The binder covered a largely hydrophobic patch on a bacterial PhoH-like protein, made of helices, adjoining strands and loops, with charged residues around its edge. It was an 85-residue, three-helix minibinder that met this surface mainly through helices 1 and 3.

Target sequence: MHGSRKSPTSSPRKSDSCPPSSDNVPDSKTLRYPNARHLHQLYGGSEANLTRAESALGVRLATRDDWLKLEGPAEAIARAEEFFTLLNAGKTQGLAVRTPDFIRLLELYVQDNGASLRTLVNEPVVIATQRKSIVPKTLGQKLYLQAIQKNPIVFGIGPAGTGKTYLAMAAAISALLKNQVQRIVLTRPAVEAGEALGFLPGDLREKILPYLRPLYDALHDMLDPQDVATLSEKGVIEIAPLAYMRGRTLANAYIILDEAQNTSHEQMMMFLTRLGDDSRMIVTGDITQIDLPRHKVSGLVQAPRILRNIPGIEFHHFTASDVVRHPLVQKIIDAYEQARSAEPIGPG

Starting binder, the first baseline: SEAERLAANLKELLDQTEEAAKKLKDDPAGREKRRLLQEYKEQFEREKDSMSAEEINEMFLDNLHILWGVLFLYLTQRRLAERRQ

Modelled complex:
């Protein structure tokens, strides 16, 4: 194992010594990492995360430099060692761990004694399309794609830049290419026409493209242009406003509702009840981007409460840690944040 | 007035969509798109001078799938034609 340096934390508490004997069972174990930064990143850089892990796993955790000391009953030490070994394996795969991720991974480990976490870390997710293979870049993206593989209905809820719509499109296109569905139906709630019609530039493309851009870009990123054209002509790929779904039953289809934060409760129920045989639905949206009249409640906000106990429906919540940025963009943001934090409080 | 402004915007959008529809391939999909757009345009011309701003917005929303369908098909066919050159 590569020796590594240190994450300074509070002083370790005194541990009980192992009794001296020839067949000692240690009451502690020490894990070592390549360096202190690596270890610090493994628990999201937060002492609170270590405290959560102590409570959930029944161990004491002490860290300094490049080592993590586990103290407690032998079974608890074994579980904690496995948990951190799985976290390290995920980090090696390039899956960053932030505090929300750490909390979720700890919950996954505890609920079934590591079975789900082992599956998450050890099962690859690769979605093949015509033009590329798509792999998750974050833990949340991996969980999302695994949920899509397992459930007829999946909600992908989170901010822009998390890939919620892009990855949904990848899943739909892959299913079509594998003949698991016969068509793809892409839908969105209508925007308020007064504002949209009044603010659109004169060019037709500029008036319509913003509503279609994520879907159009994903199709052309994943399919050859001749196939996008051919499938659209045959009605195999359909893009339509949400209202057009009323009264239909969508069988043998992969159905995506985008911008779902902009649905009413009735629209959401109407949409979900269009599900026919051999079909799947993905609902994507961002509850911070609701554009409804002030007193209307979003169907996307209500759905998790109403539907939480229905097998086959999974709700996936992305976090800010799932926003994928160019590394230089992140450095720029960090530099401006540091400069603002370093500015003196005004004169006086 | 607001109704007059929205009617003018919708007329411009319908005219531009019709230009795109004329360029669609002459196949069952293209013919259906042109037919639906023609019906929409005829409805608009009959009603445009009697509609409130709210009614114009509703007509736009009720027929948005026609505009999306024509534009999307046109753009995909044009992209394919550009690649062949």
């Amino acid at each position: 194992m590569h020796g590594s340096r240190k994450s300074p934390t509070s002083s370790p508490r005194k541990s009980d010594s192992c009794p001296p004997s020839s067949d000692n069972v240690p009451d502690s174990k020490t894990l070592r990492y390549p360096n202190a930064r690596h270890l610090h990143q493994l628990y999201g850089g937060s002492e609170a995360n270590l405290t959560r892990a102590e409570s959930a796993l029944g161990v004491r955790l002490a860290t300094r430099d490049d080592w993590l000391k586990l103290e407690g009953p032998a079974e608890a030490i074994a579980r904690a060692e496995e948990f951190f070994t799985l976290l390290n394996a995920g980090k090696t795969q390039g899956l960053a761990v932030r505090t929300p991720d750490f909390i979720r991974l700890l919950e996954l480990y505890v609920q079934d004694n590591g079975a789900s976490l082992r599956t998450l870390v050890n099962e690859p997710v690769v979605i093949a399309t015509q033009r590329k293979s798509i792999v998750p870049k974050t833990l949340g993206q991996k969980l999302y794609l695994q949920a899509i593989q397992k459930n007829p209905i999946v909600f992908g809820i989170g901010p822009a830049g998390t890939g919620k719509t892009y990855l949904a499109m990848a899943a739909a296109i892959s299913a079509l290419l594998k003949n698991q569905v016969q068509r793809i139906v892409l839908t969105r709630p209508a925007v308020e026409a007064g504002e949209a019609l009044g603010f659109l530039p004169g060019d037709l493309r500029e008036k319509i493209l913003p509503y279609l851009r994520p879907l159009y870009d994903a199709l052309h990123d994943m399919l050859d242009p001749q196939d996008v054209a051919t499938l659209s002509e045959k009605g195999v790929i359909e893009i339509a406003p949400l209202a057009y779904m009323r009264g239909r039953t969508l069988a043998n289809a992969y159905i995506i509702l985008d911008e779902a934060q902009n649905t009413s409760h009735e629209q959401m129920m109407m949409f979900l009840t269009r599900l026919g045989d051999d079909s799947r639905m993905i609902v994507t949206g961002d509850i911070t981007q609701i554009d409804l009249p002030r007193h209307k409640v979003s169907g996307l906000v209500q759905a998790p409460r109403i539907l939480r106990n229905i097998p086959g429906i999974e709700f996936h919540h992305f976090t800010a840690s799932d926003v994928v940025r160019h590394p230089l963009v992140q450095k720029i943001i960090d530099a401006y944040e540091q400069a603002r934090s370093a500015e003196p409080i005004g004169p006086g | 007035s607001e109704a007059e402004r929205l009617a003018a915007n919708l007329k411009e959008l319908l005219d531009q969509t019709e230009e795109a529809a004329k360029k669609l391939k002459d196949d069952p999909a293209g013919r259906e798109k042109r037919r639906l757009l023609q019906e929409y345009k005829e409805q608009f011309e009959r009603e445009k001078d009697s509609m409130s701003a709210e009614e114009i917005n509703e007509m736009f929303l009720d027929n948005l799938h026609i505009l999306w369908g024509v534009l999307f098909l046109y753009l995909t066919q044009r992209r394919l034609a550009e690649r062949r050159q």

All structures and binding outcomes here were predicted, with no affinity measurements behind them.

## Design 1: T17F

In binder helix 1, T17 only grazed target L204. With T17F, the binder's predicted hold tightened. The phenylalanine lay against target R205 and I208, while binder Q16 lost its contact with target D203. The larger side chain probably reached nonpolar surface that threonine could not. This became the baseline.

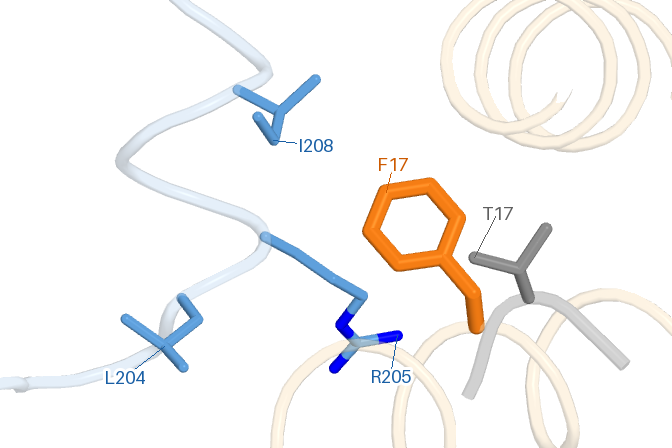
T17F near target L204, R205 and I208, with the old side chain gray, the new one orange and target residues blue. In every panel, a dashed line is a polar contact in that particular model; a bond that most other predictions lack is treated as absent in the text.

## Design 2: L10E and L64Q

Binder L10, in helix 1, rested on target L197, and L64, in helix 3, on target P241. Together, L10E and L64Q severely compromised predicted affinity. No reliable bound arrangement emerged. Burying polar groups at hydrophobic contacts was a likely cost, though neither substitution was tested alone.

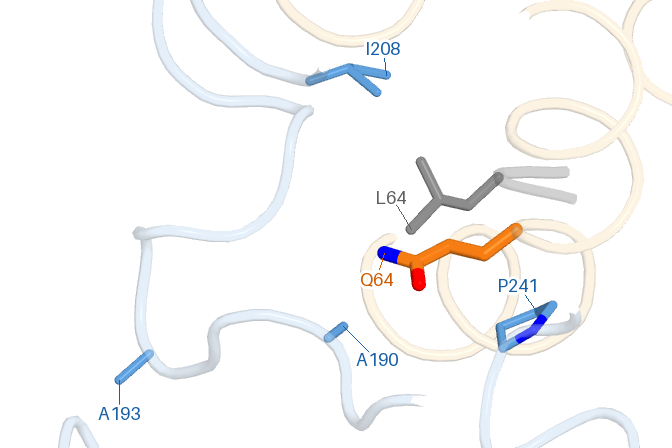
L64Q with target A190, A193, I208 and P241.

## Design 3: L71K

L71, in binder helix 3, sat among target I208, L209 and L212. Were the binder to take on L71K, the expected result would be a large loss of binding. The complex could not be modelled with confidence, plausibly because this greasy cluster offered nothing to offset a buried charge.

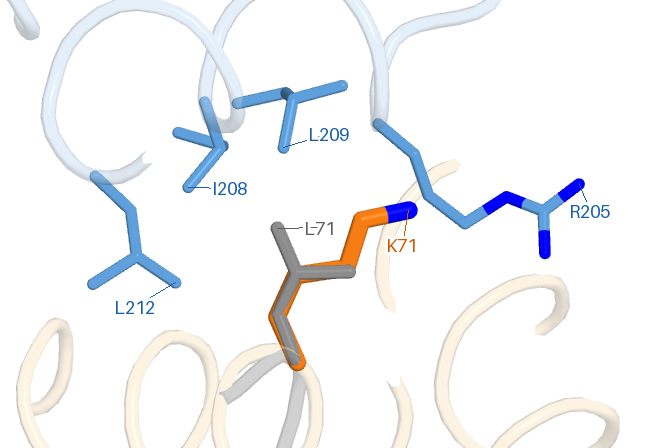
L71K laid onto the earlier pose, near target I208, L209 and L212.

## Design 4: Q16A and T76V

Binder Q16 hydrogen-bonded to the backbone of target L204 and R205, and T76, in helix 3, touched target A229. With Q16A and T76V, the modelled hold loosened greatly, leaving the binder's placement uncertain. Alanine could not make those hydrogen bonds, but losing the threonine hydroxyl may also have mattered.

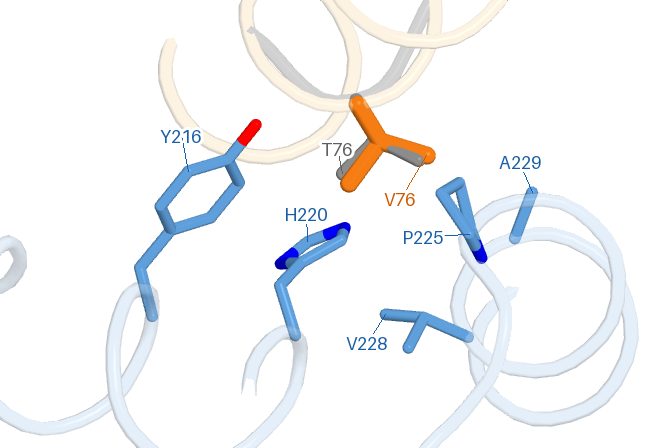
T76V laid onto the earlier pose, near target Y216, V228 and A229.

## Design 5: L13Y and L75N

Binder L13, in helix 1, contacted target L204, and L75, in helix 3, leaned on target Y216. The L13Y and L75N pair compromised predicted affinity. There was no dependable structure to inspect, so crowding by tyrosine and poorer nonpolar packing by asparagine both remained possible causes.

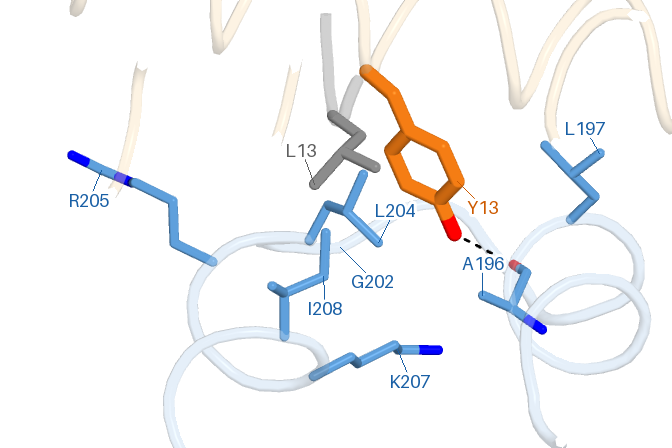
L13Y with target L197, L204, K207 and I208.

## Design 6: A20L

A20, in binder helix 1, just brushed target R205. Were the binder to take on A20L, essentially no change in binding would be expected. The leucine found no consistent partner on the target, which suggested a peripheral position. The baseline kept alanine.

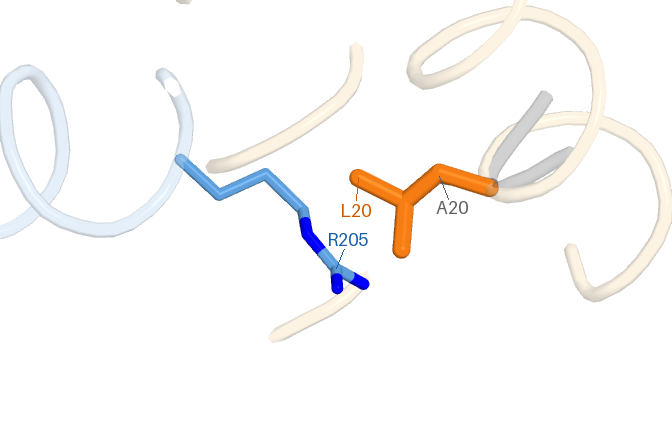
A20L beside target R205.

## Design 7: H65L

H65, in binder helix 3, lay against target P241 and Y244. With H65L, the computed hold loosened sharply, and no trustworthy pose remained. The flat, polar ring may have fitted against proline and tyrosine in a way that branched leucine could not, despite being more hydrophobic.

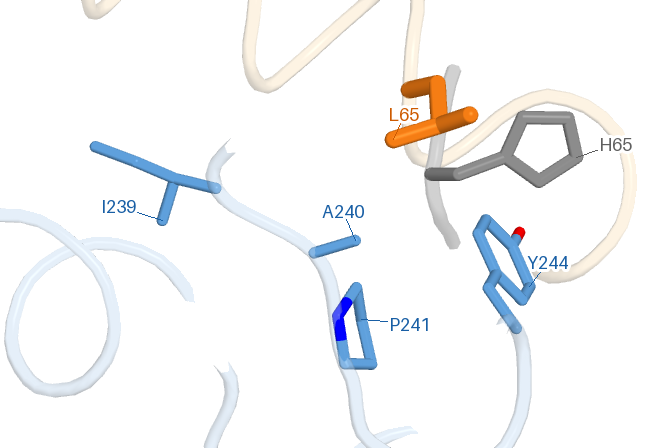
H65L with target I239, A240, P241 and Y244.

## Design 8: F60I

F60, in binder helix 3, touched target A193, L197 and I208. The F60I substitution largely spared predicted affinity. Isoleucine kept A193 and L197, which was perhaps enough. Binder L6 lost its packing and N9 its hydrogen bond with target L197, and binder F72 lost target V228, all at little apparent cost. The baseline retained F60.

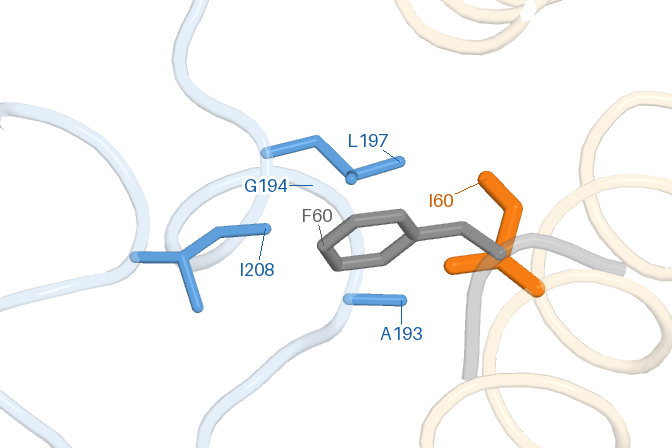
F60I with target A193, G194, L197 and I208.

## Design 9: N9D and T76K

N9, in binder helix 1, touched target L197 and hydrogen-bonded to its backbone, while binder T76 met target A229. Taking on N9D and T76K resulted in a large predicted loss of binding. The new contacts could not be assigned. Aspartate lacked asparagine's side-chain hydrogen-bond donor, and lysine added length and charge, so either could have been responsible.

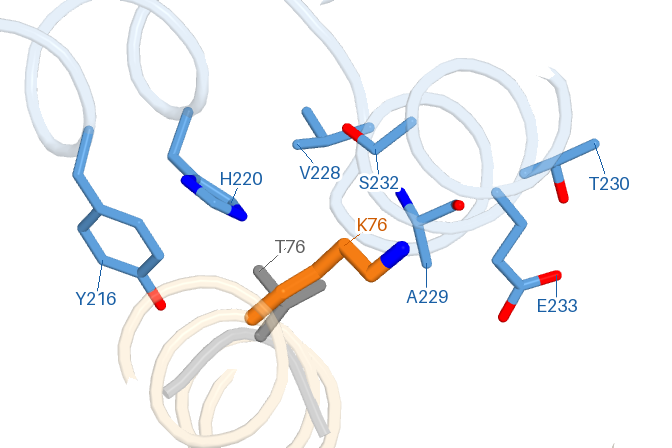
T76K laid onto the earlier pose, near target Y216, A229 and E233.

## Design 10: F72H

F72, in binder helix 3, nestled among target Y216, L219, V228, S232 and I239. With F72H, the predicted hold became far looser. No convincing complex formed in the modelling, probably because a polar ring was poorly suited to this mostly hydrophobic pocket.

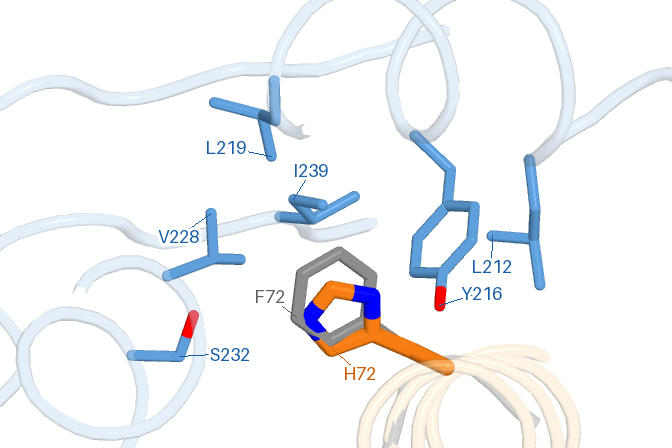
F72H with target Y216, L219, V228, S232 and I239.

## Design 11: L80N

Near the end of binder helix 3, L80 rested against target P225 and Q226. The L80N substitution badly compromised computed affinity, and the binding geometry was left unresolved. An amide may have been costly to bury against proline, and asparagine's low helix propensity may have added to the penalty.

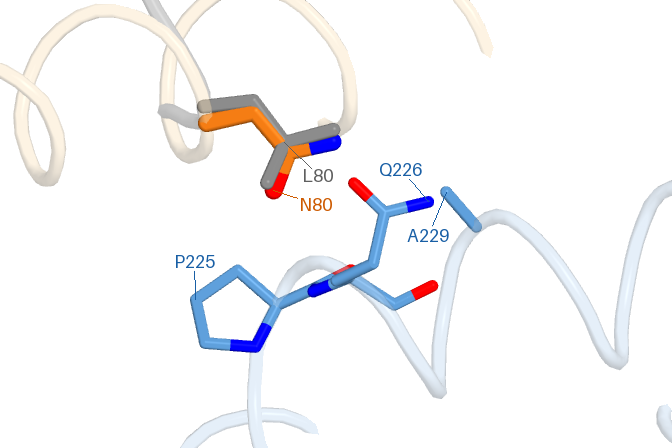
L80N laid onto the earlier pose, near target P225, Q226 and A229.

## Design 12: F72Y

Binder F72 still occupied the pocket lined by target Y216, L219, V228, S232 and I239. Were the binder to take on F72Y, a large loss of binding would be expected. Again there was no reliable pose. Taken with F72H, this suggested that an aromatic ring was not sufficient, and that the pocket disfavored polar atoms.

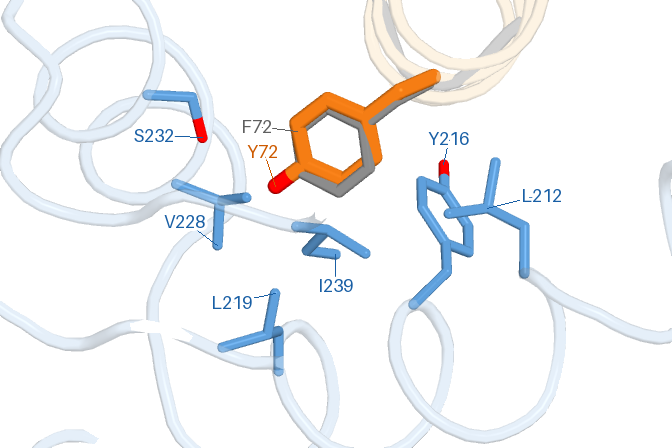
F72Y laid onto the earlier pose, near target Y216, L219 and I239.

## Design 13: L80A

This design returned to binder L80, beside target P225 and Q226. With L80A, the predicted hold tightened greatly. Alanine kept both contacts. Binder K25 gained a salt bridge to target E233, binder L73 reached target S232, and binder F72 exchanged target V228 for I237. A small, nonpolar, helix-favoring residue may have let the binder settle better, without asparagine's drawbacks. L80A joined T17F in the baseline.

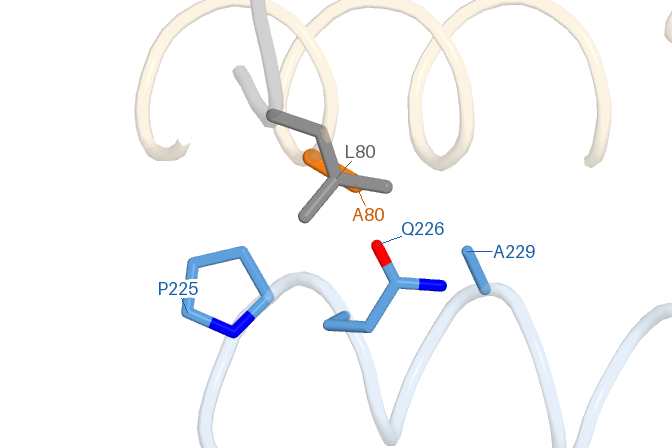
L80A with target P225, Q226 and A229.

## Design 14: L75M and R83A

In binder helix 3, L75 touched target Y216 and R83 touched target P225. The L75M and R83A pair boosted predicted affinity. Methionine kept Y216 and added target L209, while alanine still met P225. Methionine's flexible reach or the removal of a bulky charged group could have helped, but their shares were not separable. Both entered the baseline.

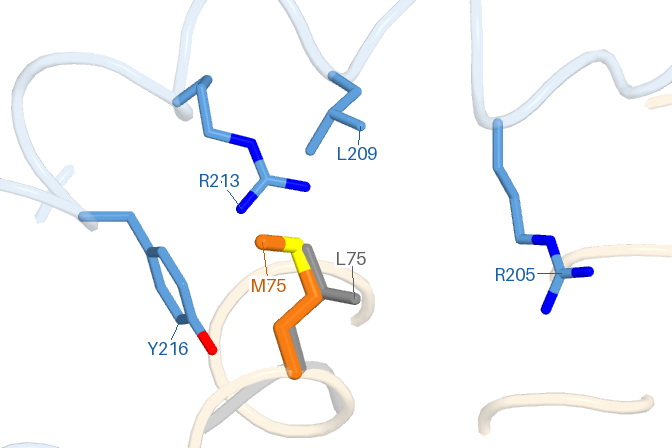
L75M with target R205, L209, R213 and Y216.

## Design 15: W68F and Q77N

In binder helix 3, W68 spanned target R188, Y211, L212, I239, A240 and P241, and Q77 hydrogen-bonded to target E233. Taking on W68F and Q77N brought a large loss of predicted binding. Phenylalanine lost R188, kept the others and added target I208. N77 only skimmed target A229 and E233, while binder Q16 gained a hydrogen bond to the backbone of target R205. A less completely filled site, the lost bond to E233, or both probably outweighed those gains.

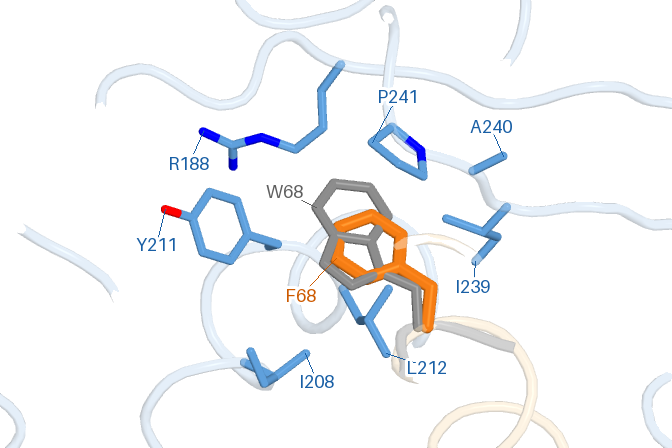
W68F with target R188, I208, Y211, L212 and P241.

## Design 16: A20L

In the updated baseline, binder A20 had no stable contact with the target. With A20L, the modelled hold was about the same. This time leucine reached target L204, but the contact was apparently too marginal to matter, and alanine stayed.

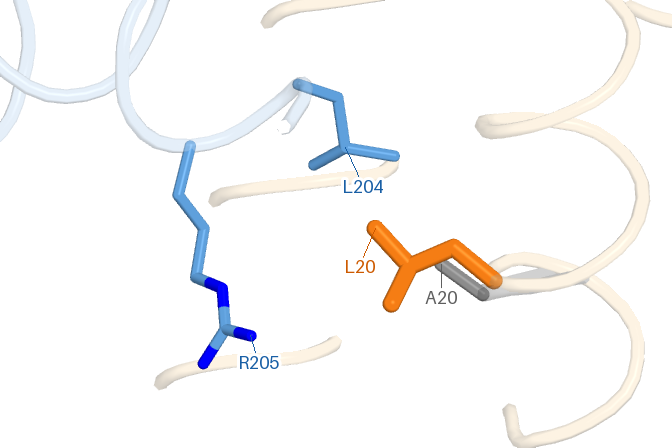
A20L beside target L204 and R205.

## What the predictions favored

Design 14 was the best overall, carrying T17F, L75M, L80A and R83A. It had a confidently modelled interface and was predicted to bind far better than the starting binder.

Its sequence: SEAERLAANLKELLDQFEEAAKKLKDDPAGREKRRLLQEYKEQFEREKDSMSAEEINEMFLDNLHILWGVLFLYMTQRRAAEARQ

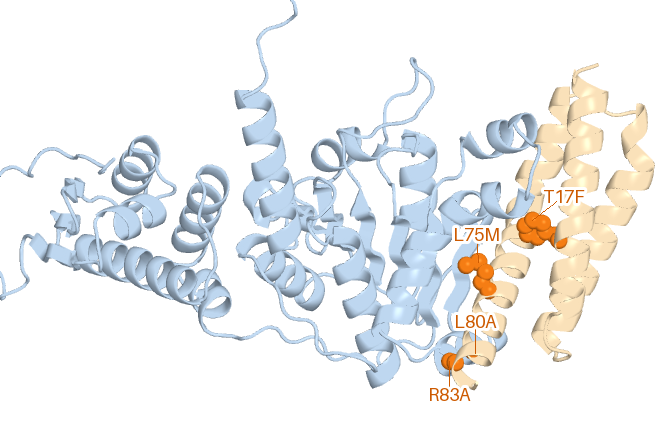
The whole final complex, with the target pale blue, the binder pale orange and side chains that differ from the start as orange spheres.

The predictions favored a mostly hydrophobic face on binder helix 3. Single substitutions gave the clearest support for leucine at 71 against target I208 and L212, phenylalanine at 72 in the pocket around target L219 and I239, and histidine at 65 against target P241 and Y244. They also favored a small residue, alanine, at 80 beside target P225, and a large nonpolar ring at 17 in helix 1, against target I208. Binder positions 20 and 60 tolerated the hydrophobic alternatives tried.

Paired substitutions gave less specific support for the binder's nonpolar L10, L13, L64, W68, M75 and A83, for T76, and for the hydrogen-bonding amides N9, Q16 and Q77. The changes to avoid, by these predictions, were a charge at 71, a polar ring at 72, leucine at 65 and asparagine at 80.